# Tuning a minibinder against an Abiotrophia RNase H domain

The target was an RNase H type-1 domain-containing protein from Abiotrophia, possibly just one domain of it. Its binding site spanned several strands and the neighbouring loops, where aromatic side chains lay among charged ones.

Target sequence: MLKVYTDAAFAYKNQSAGLAIRILAPNQLYEQVVFLQELADNHQAEFLAILHALDWLIELGLTQDFIWLHADSQVAIRAIEKSYIKDSRYAPILDHILNRLDHFPNLYVKWIAEKENQAADQLAKSSLNKAVSWKRTSLR

Starting binder: QTRLYRELSALLEQGLYEQAFERFKQAFHEKQGTDDESPELLREIREMFEHEVREIRKDRRRRQ

This is the structural model for those sequences.
Amino acid sequence: MLKVYTDAAFAYKNQSAGLAIRILAPNQLYEQVVFLQELADNHQAEFLAILHALDWLIELGLTQDFIWLHADSQVAIRAIEKSYIKDSRYAPILDHILNRLDHFPNLYVKWIAEKENQAADQLAKSSLNKAVSWKRTSLR
Amino acid sequence: QTRLYRELSALLEQGLYEQAFERFKQAFHEKQGTDDESPELLREIREMFEHEVREIRKDRRRRQ
Repeated sequence: MLKVYTDAAFAYKNQSAGLAIRILAPNQLYEQVVFLQELADNHQAEFLAILHALDWLIELGLTQDFIWLHADSQVAIRAIEKSYIKDSRYAPILDHILNRLDHFPNLYVKWIAEKENQAADQLAKSSLNKAVSWKRTSLR
Repeated sequence: QTRLYRELSALLEQGLYEQAFERFKQAFHEKQGTDDESPELLREIREMFEHEVREIRKDRRRRQ
């Protein structure tokens, strides 16, 4: 089983975001942060973090396992569960997410509280504050 | 739709909820290459199974 954690940190002052993706495999930890600009709000950044996680799982060839994706965005999790959101800031990103989900026979999304997502939160804030993007793989 | 999805859907139509869970758990362990059943893992497997059941029941309503 793979456990995935996503989060985003957003700065309204300059409309920048740091995205964080953590993929917990049995013996490996994959981590990525992505610095983005010109985003509408924090919710858009949370949707983008999920999309980036799915794209990275596909790139890594990690699509056929049981996957449990965790996020602390109720807006994003509810939209994925309903396969719909009206808001034009998020609907195009949701469409991309839904298209990626066709690659995953056993991926499930779960809402978690912010206090249960601290590791992803710290990575997202670090990306935002330093304006950096990177990928990392480590043994666990 | 996978073979697992079809098997679960058939069991659920027969009201065999716990048999459907055992089938889902079997598929999980086959994929993991282990039969670890710690209480924490069993709760996680059941939660994933409940998500799958909701998707199956949602698809049935659309077809009716």

The three-helix binder met this site mainly through helices 2 and 3. Each trial made a few swaps in the template, meaning the best design up to that point. All structures and outcomes were computed, and none was measured in an experiment. Residues belong to the binder unless marked as the target's.

## Trial 1: A27G + K31D + Q32F

In helix 2, A27 grazed target F66, K31 lay against target Q64, D65 and F66, and Q32 hydrogen-bonded to target M1 and D65. The model rated the variant far less likely to bind and could not place it reliably. Aspartate may have been repelled by target D65, though glycine also weakens helices and phenylalanine cannot replace glutamine's hydrogen bonds.

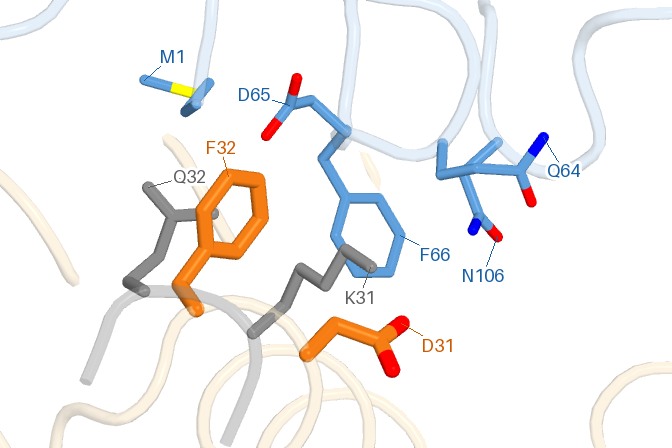
Q32F and K31D near target M1, Q64, D65 and F66, with old side chains gray, new ones orange and target residues blue. Dashes in these pictures mark polar contacts in a single prediction; only those that persist from model to model count as bonds in the text.

## Trial 2: Q32N + E52Q + R60M

Q32 bonded to target D65 and the backbone of target M1. In helix 3, E52 hydrogen-bonded to target Y108, while R60 had no regular partner. This design was more likely to bind, by the model, and became the template. N32 kept the backbone bond, Q52 kept the bond to target Y108, and M60 stayed free. H51 gained contact with target W68, while E44 lost it. Shedding a negative charge at the interface may have helped, but no swap was isolated.

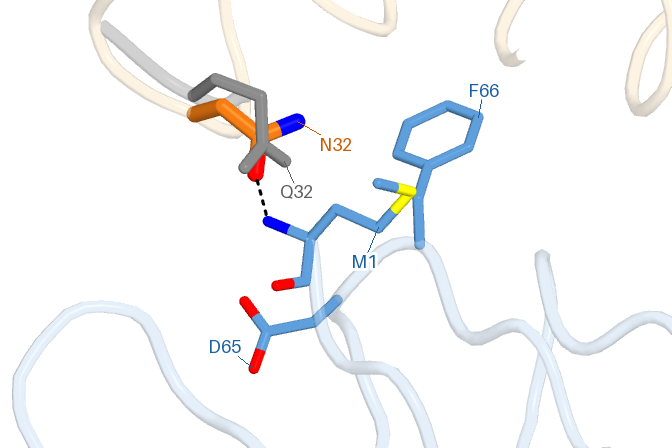
Q32N beside target M1, D65 and F66.

## Trial 3: V53A + E55R

On helix 3, V53 made no lasting contact and E55 only brushed target E81. Binding became more likely in the model, and both swaps were carried forward. R55 rested against target Y108 and hydrogen-bonded to the backbone of target L107, while Q52 gained a bond to the backbone of target P105. A positive side chain plausibly suited the surroundings of acidic target E81.

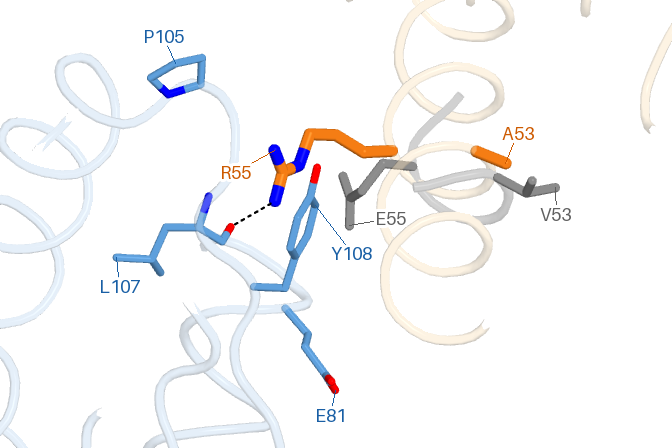
E55R and V53A with target E81, P105, L107 and Y108.

## Trial 4: S9A + R55K

S9 sat in helix 1, off the interface, whereas R55 engaged target L107 and Y108. The model found the variant about as likely to bind, so the template stayed. Neither new residue held a contact, which suggested that charge at position 55 mattered more than arginine's particular bond.

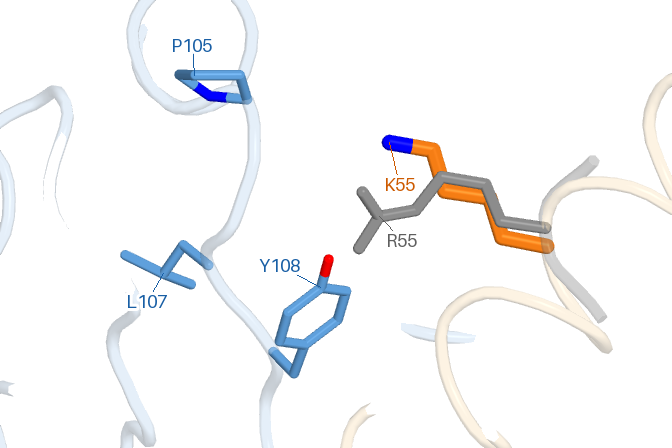
R55K near target P105, L107 and Y108.

## Trial 5: E47Y + R55L

E47, in helix 3, touched target W68 and formed a salt bridge with target K110; R55 reached target L107 and Y108. These swaps left the design far less likely to bind, by the model. Y47 touched the same residues without the bridge, and L55 disengaged. Losing either charge could have been responsible.

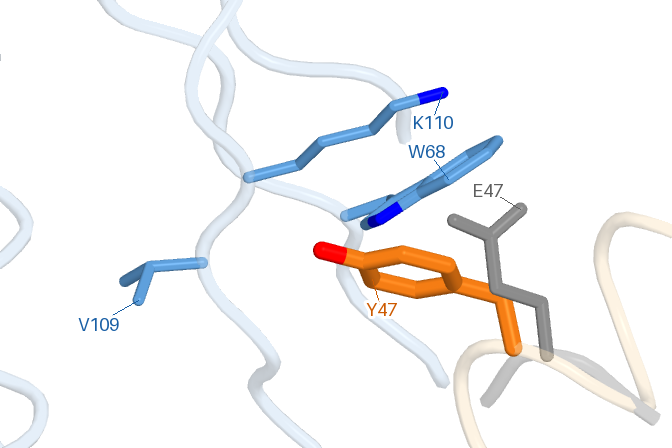
E47Y beside target W68, V109 and K110.

## Trial 6: F24L + E47D + K58R

F24 in helix 2 nestled against target F66 and Y108, E47 paired with target K110, and K58 in helix 3 skimmed target E81, K82 and S83. The result was predicted to be far less likely to bind. L24 lost target Y108, and D47 lost the salt bridge. R58's new hydrogen bonds to target E81 and S83 apparently could not compensate for the shortened side chains.

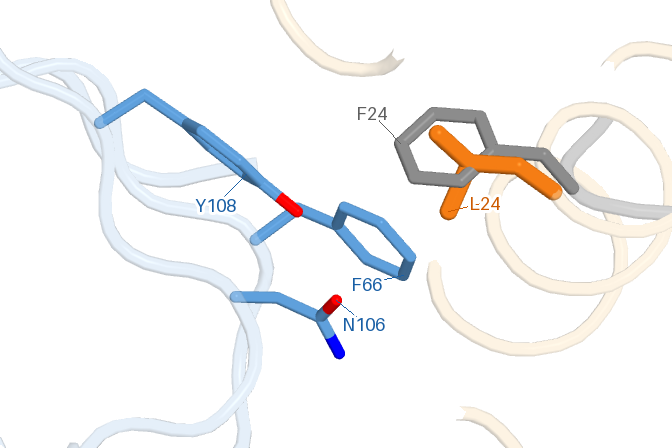
F24L with target F66, N106 and Y108.

## Trial 7: T2V + A27W + M48V

T2, in the opening loop, touched target P105, and A27 grazed target F66. From helix 3, M48 reached among target M1, F66, W68 and Y108. The model judged binding far less likely and gave no dependable arrangement. Short, branched valine may have underfilled methionine's space, or tryptophan may have crowded the interface.

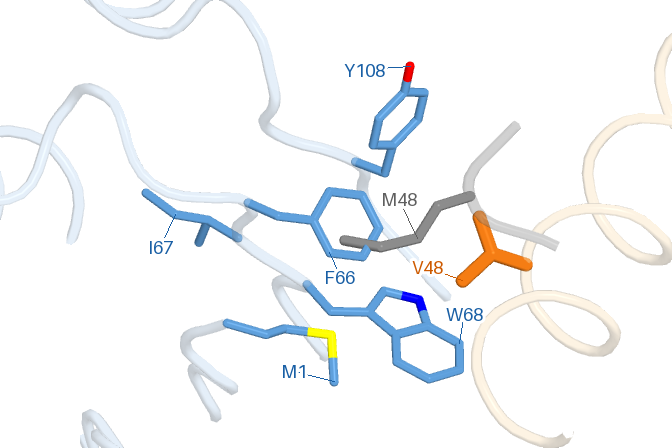
M48V among target M1, F66, W68 and Y108.

## Trial 8: K31L + E47L + Q52E

K31 lay against target D65 and F66, E47 bridged to target K110, and Q52 bonded to target P105 and Y108. By the model, this variant was far less likely to bind, and its position was uncertain. Leucines cannot pair with charges, and charged glutamate cannot donate a hydrogen bond to a backbone carbonyl, so any of the swaps might have hurt.

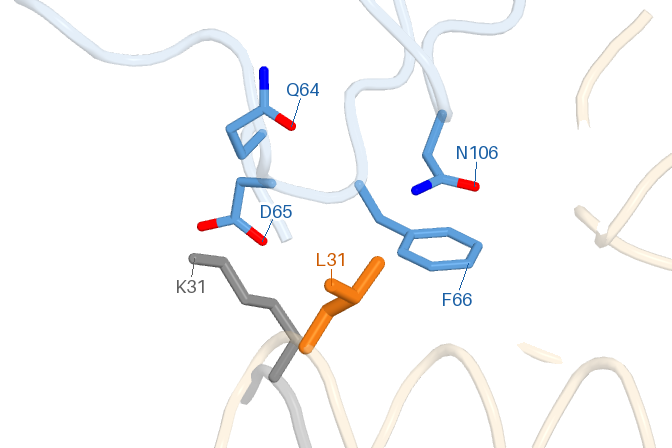
K31L near target Q64, D65 and F66.

## Trial 9: A27R + K31R + K58R

A27 and K31 faced the target loop carrying D65 and F66, while K58 lightly met target E81. Predicted binding became far less likely. Yet R27 contacted target F66, R31 formed a salt bridge with target D65, and R58 bonded to the backbone of target E81. Although Q52 lost its bond to target P105, the contacts did not explain so large a drop.

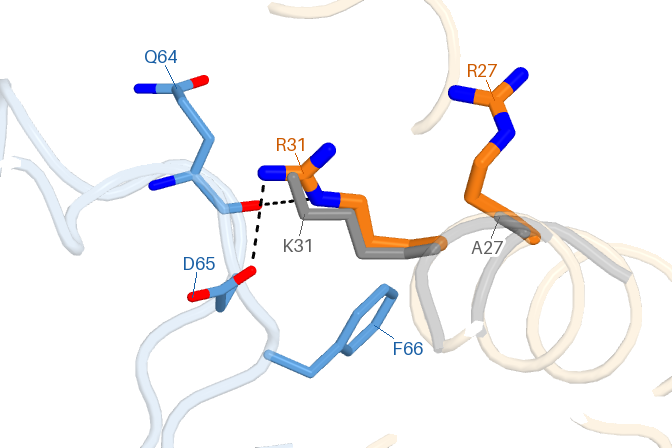
K31R and A27R beside target Q64, D65 and F66.

## Trial 10: T2I + M48R + K58R

T2 touched target P105, M48 sat amid the target's aromatic rings, and K58 skimmed target E81. The design came out far less likely to bind, with no trustworthy placement in the model. Putting a charge into methionine's hydrophobic surroundings was a probable cause, though it was not tested alone.

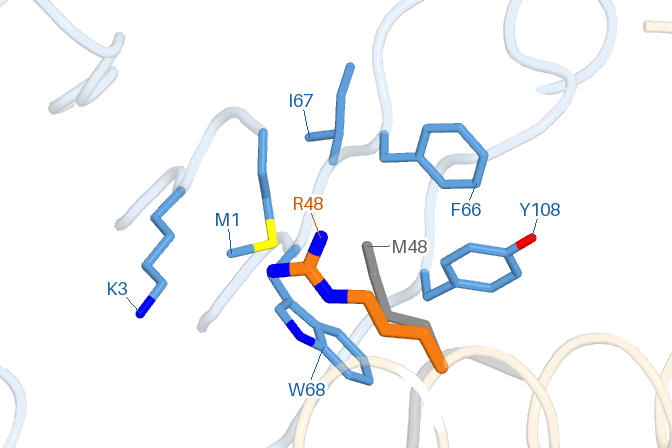
M48R, overlaid on the template's pose, among target M1, K3, F66, W68 and Y108.

## Trial 11: Y17E + F24Y

Within helix 2, Y17 had no consistent partner, while F24 leaned on target F66 and Y108. The model considered this design more likely to bind, making it the new template. Y24 preserved the ring packing and added a hydrogen bond to target Y108. That bond was the likelier explanation, although E17 could have contributed without touching the target.

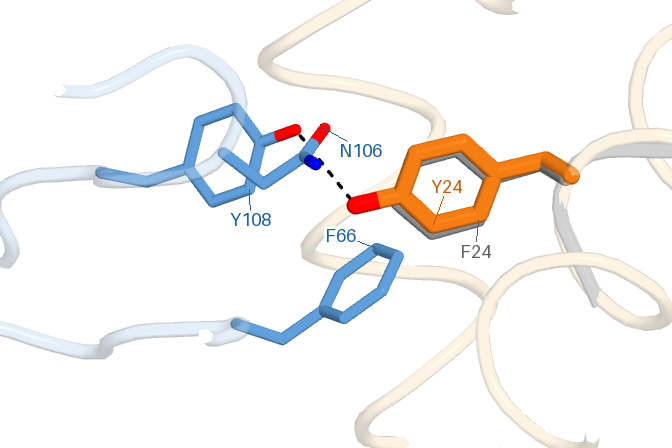
F24Y beside target F66, N106 and Y108.

## Trial 12: T2S + Y24F + K31Q

T2 contacted target P105, Y24 bonded to target Y108, and K31 now formed a salt bridge with target D65. Binding was less likely, according to the model. S2 scarcely reached its partner, F24 lacked the hydroxyl's bond, and Q31 replaced the bridge with a hydrogen bond. Each loss may have contributed.

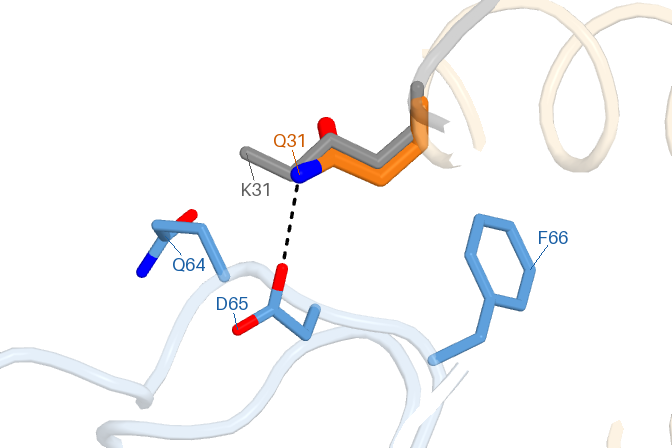
K31Q with target Q64, D65 and F66.

## Trial 13: H51F + K58T

H51, in helix 3, lay against target W68 and Y108, and K58 brushed target E81 to S83. The model made this pair far less likely to bind. The binder shifted, with F51 meeting target I80, L107, Y108 and V109, and T58 out of contact. Y24 and Q52 lost their bonds to target Y108, and E47 lost its salt bridge. The larger, nonpolar ring may have pulled the interface out of register.

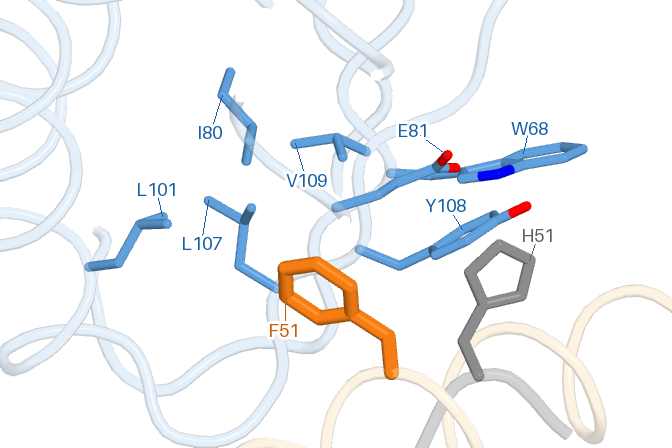
H51F near target W68, I80, L107, Y108 and V109.

## Trial 14: L4I + Y24D

L4 in helix 1 just reached target F66 and N106, while Y24 pressed against target F66 and Y108. The variant was far less likely to bind, by the model, and no clear binding mode emerged. Trading an aromatic ring for a small charged group probably removed important packing.

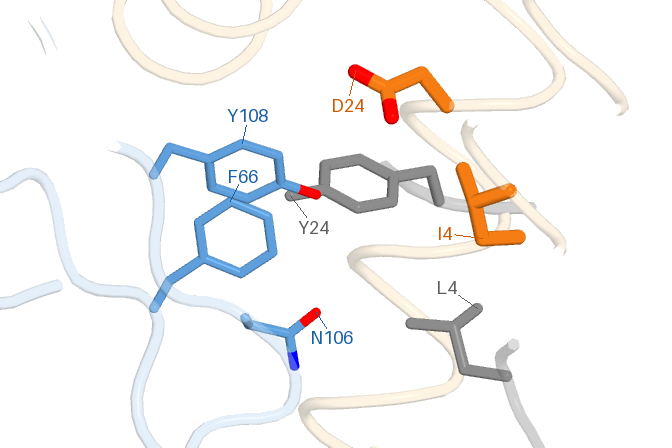
Y24D and L4I with target F66, N106 and Y108.

## Trial 15: E47P + Q52W

E47 engaged target W68 and K110, and Q52 linked target P105 and Y108 through hydrogen bonds. The model put the likelihood of binding far lower and could not dock the variant with confidence. Proline may have distorted helix 3 besides removing the charge, and tryptophan was probably too bulky for glutamine's role.

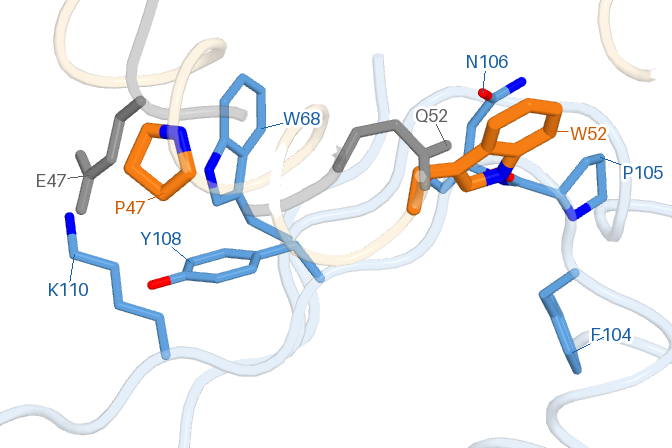
Q52W and E47P near target W68, P105, Y108 and K110.

## Trial 16: L41A + R55E

L41 in helix 3 grazed target M1, and R55 contacted target L107 and Y108. Together the swaps made binding far less likely in the model. Neither replacement held a contact, and Q52 lost its bond to target P105. This fitted a preference for positive charge at position 55, although L41A may have shared the blame.

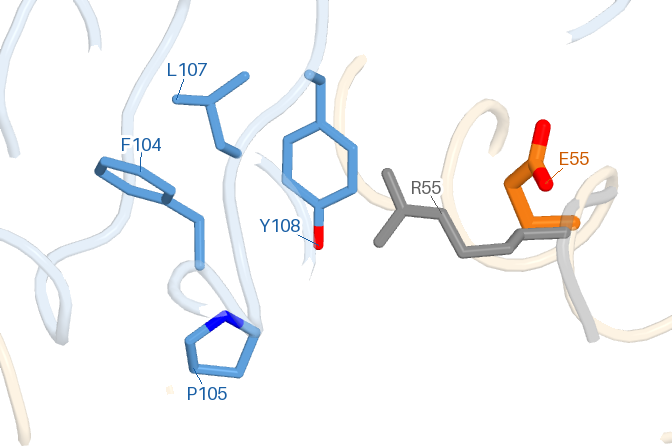
R55E beside target F104, P105, L107 and Y108.

## Trial 17: T2L + Y24F

T2 rested on target P105, and Y24 hydrogen-bonded to target Y108. This design was computed to be far less likely to bind. L2 lost contact, while F24 kept its packing without the bond. Trial 12 also included Y24F but fell less, hinting that position 2 mattered as well.

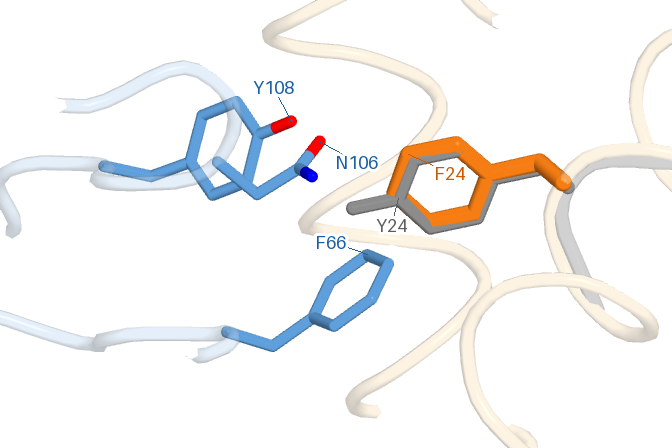
Y24F with target F66, N106 and Y108.

## The final design

The best design came from trial 11 and carried Y17E + F24Y + Q32N + E52Q + V53A + E55R + R60M. By the model, it was far more likely to bind than the starting binder, and its interface was predicted with confidence.

Final binder: QTRLYRELSALLEQGLEEQAFERYKQAFHEKNGTDDESPELLREIREMFEHQARRIRKDMRRRQ

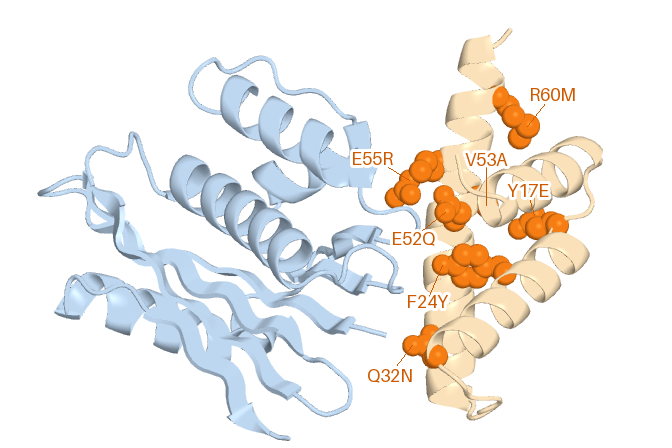
The final complex, with the target pale blue, the binder pale orange and side chains changed from the start as orange spheres.

## What this target wanted

The predictions favored a hydrophobic centre over target M1, F66, W68 and Y108, built from F28, a flexible methionine at 48 and an aromatic ring at 24, preferably tyrosine. Beside it they favored histidine at 51, an amide at 52 that could bond to target P105 and Y108, an amide at 32 for the backbone of target M1, and threonine at 2.

Around the rim, the favored design matched charges: K31 with target D65, E44 with target K3, and E47 with target K110. Position 55 appeared to suit either arginine or lysine.

Because the swaps came in groups, the warnings remained inferences. The predictions disfavored designs that removed the ring at 24, replaced E47 or M48, put phenylalanine at 51, or gave up the positive charge at 31 or 55. Arginines at 27, 31 and 58 together also fared poorly, so added contacts alone did not guarantee better predicted binding.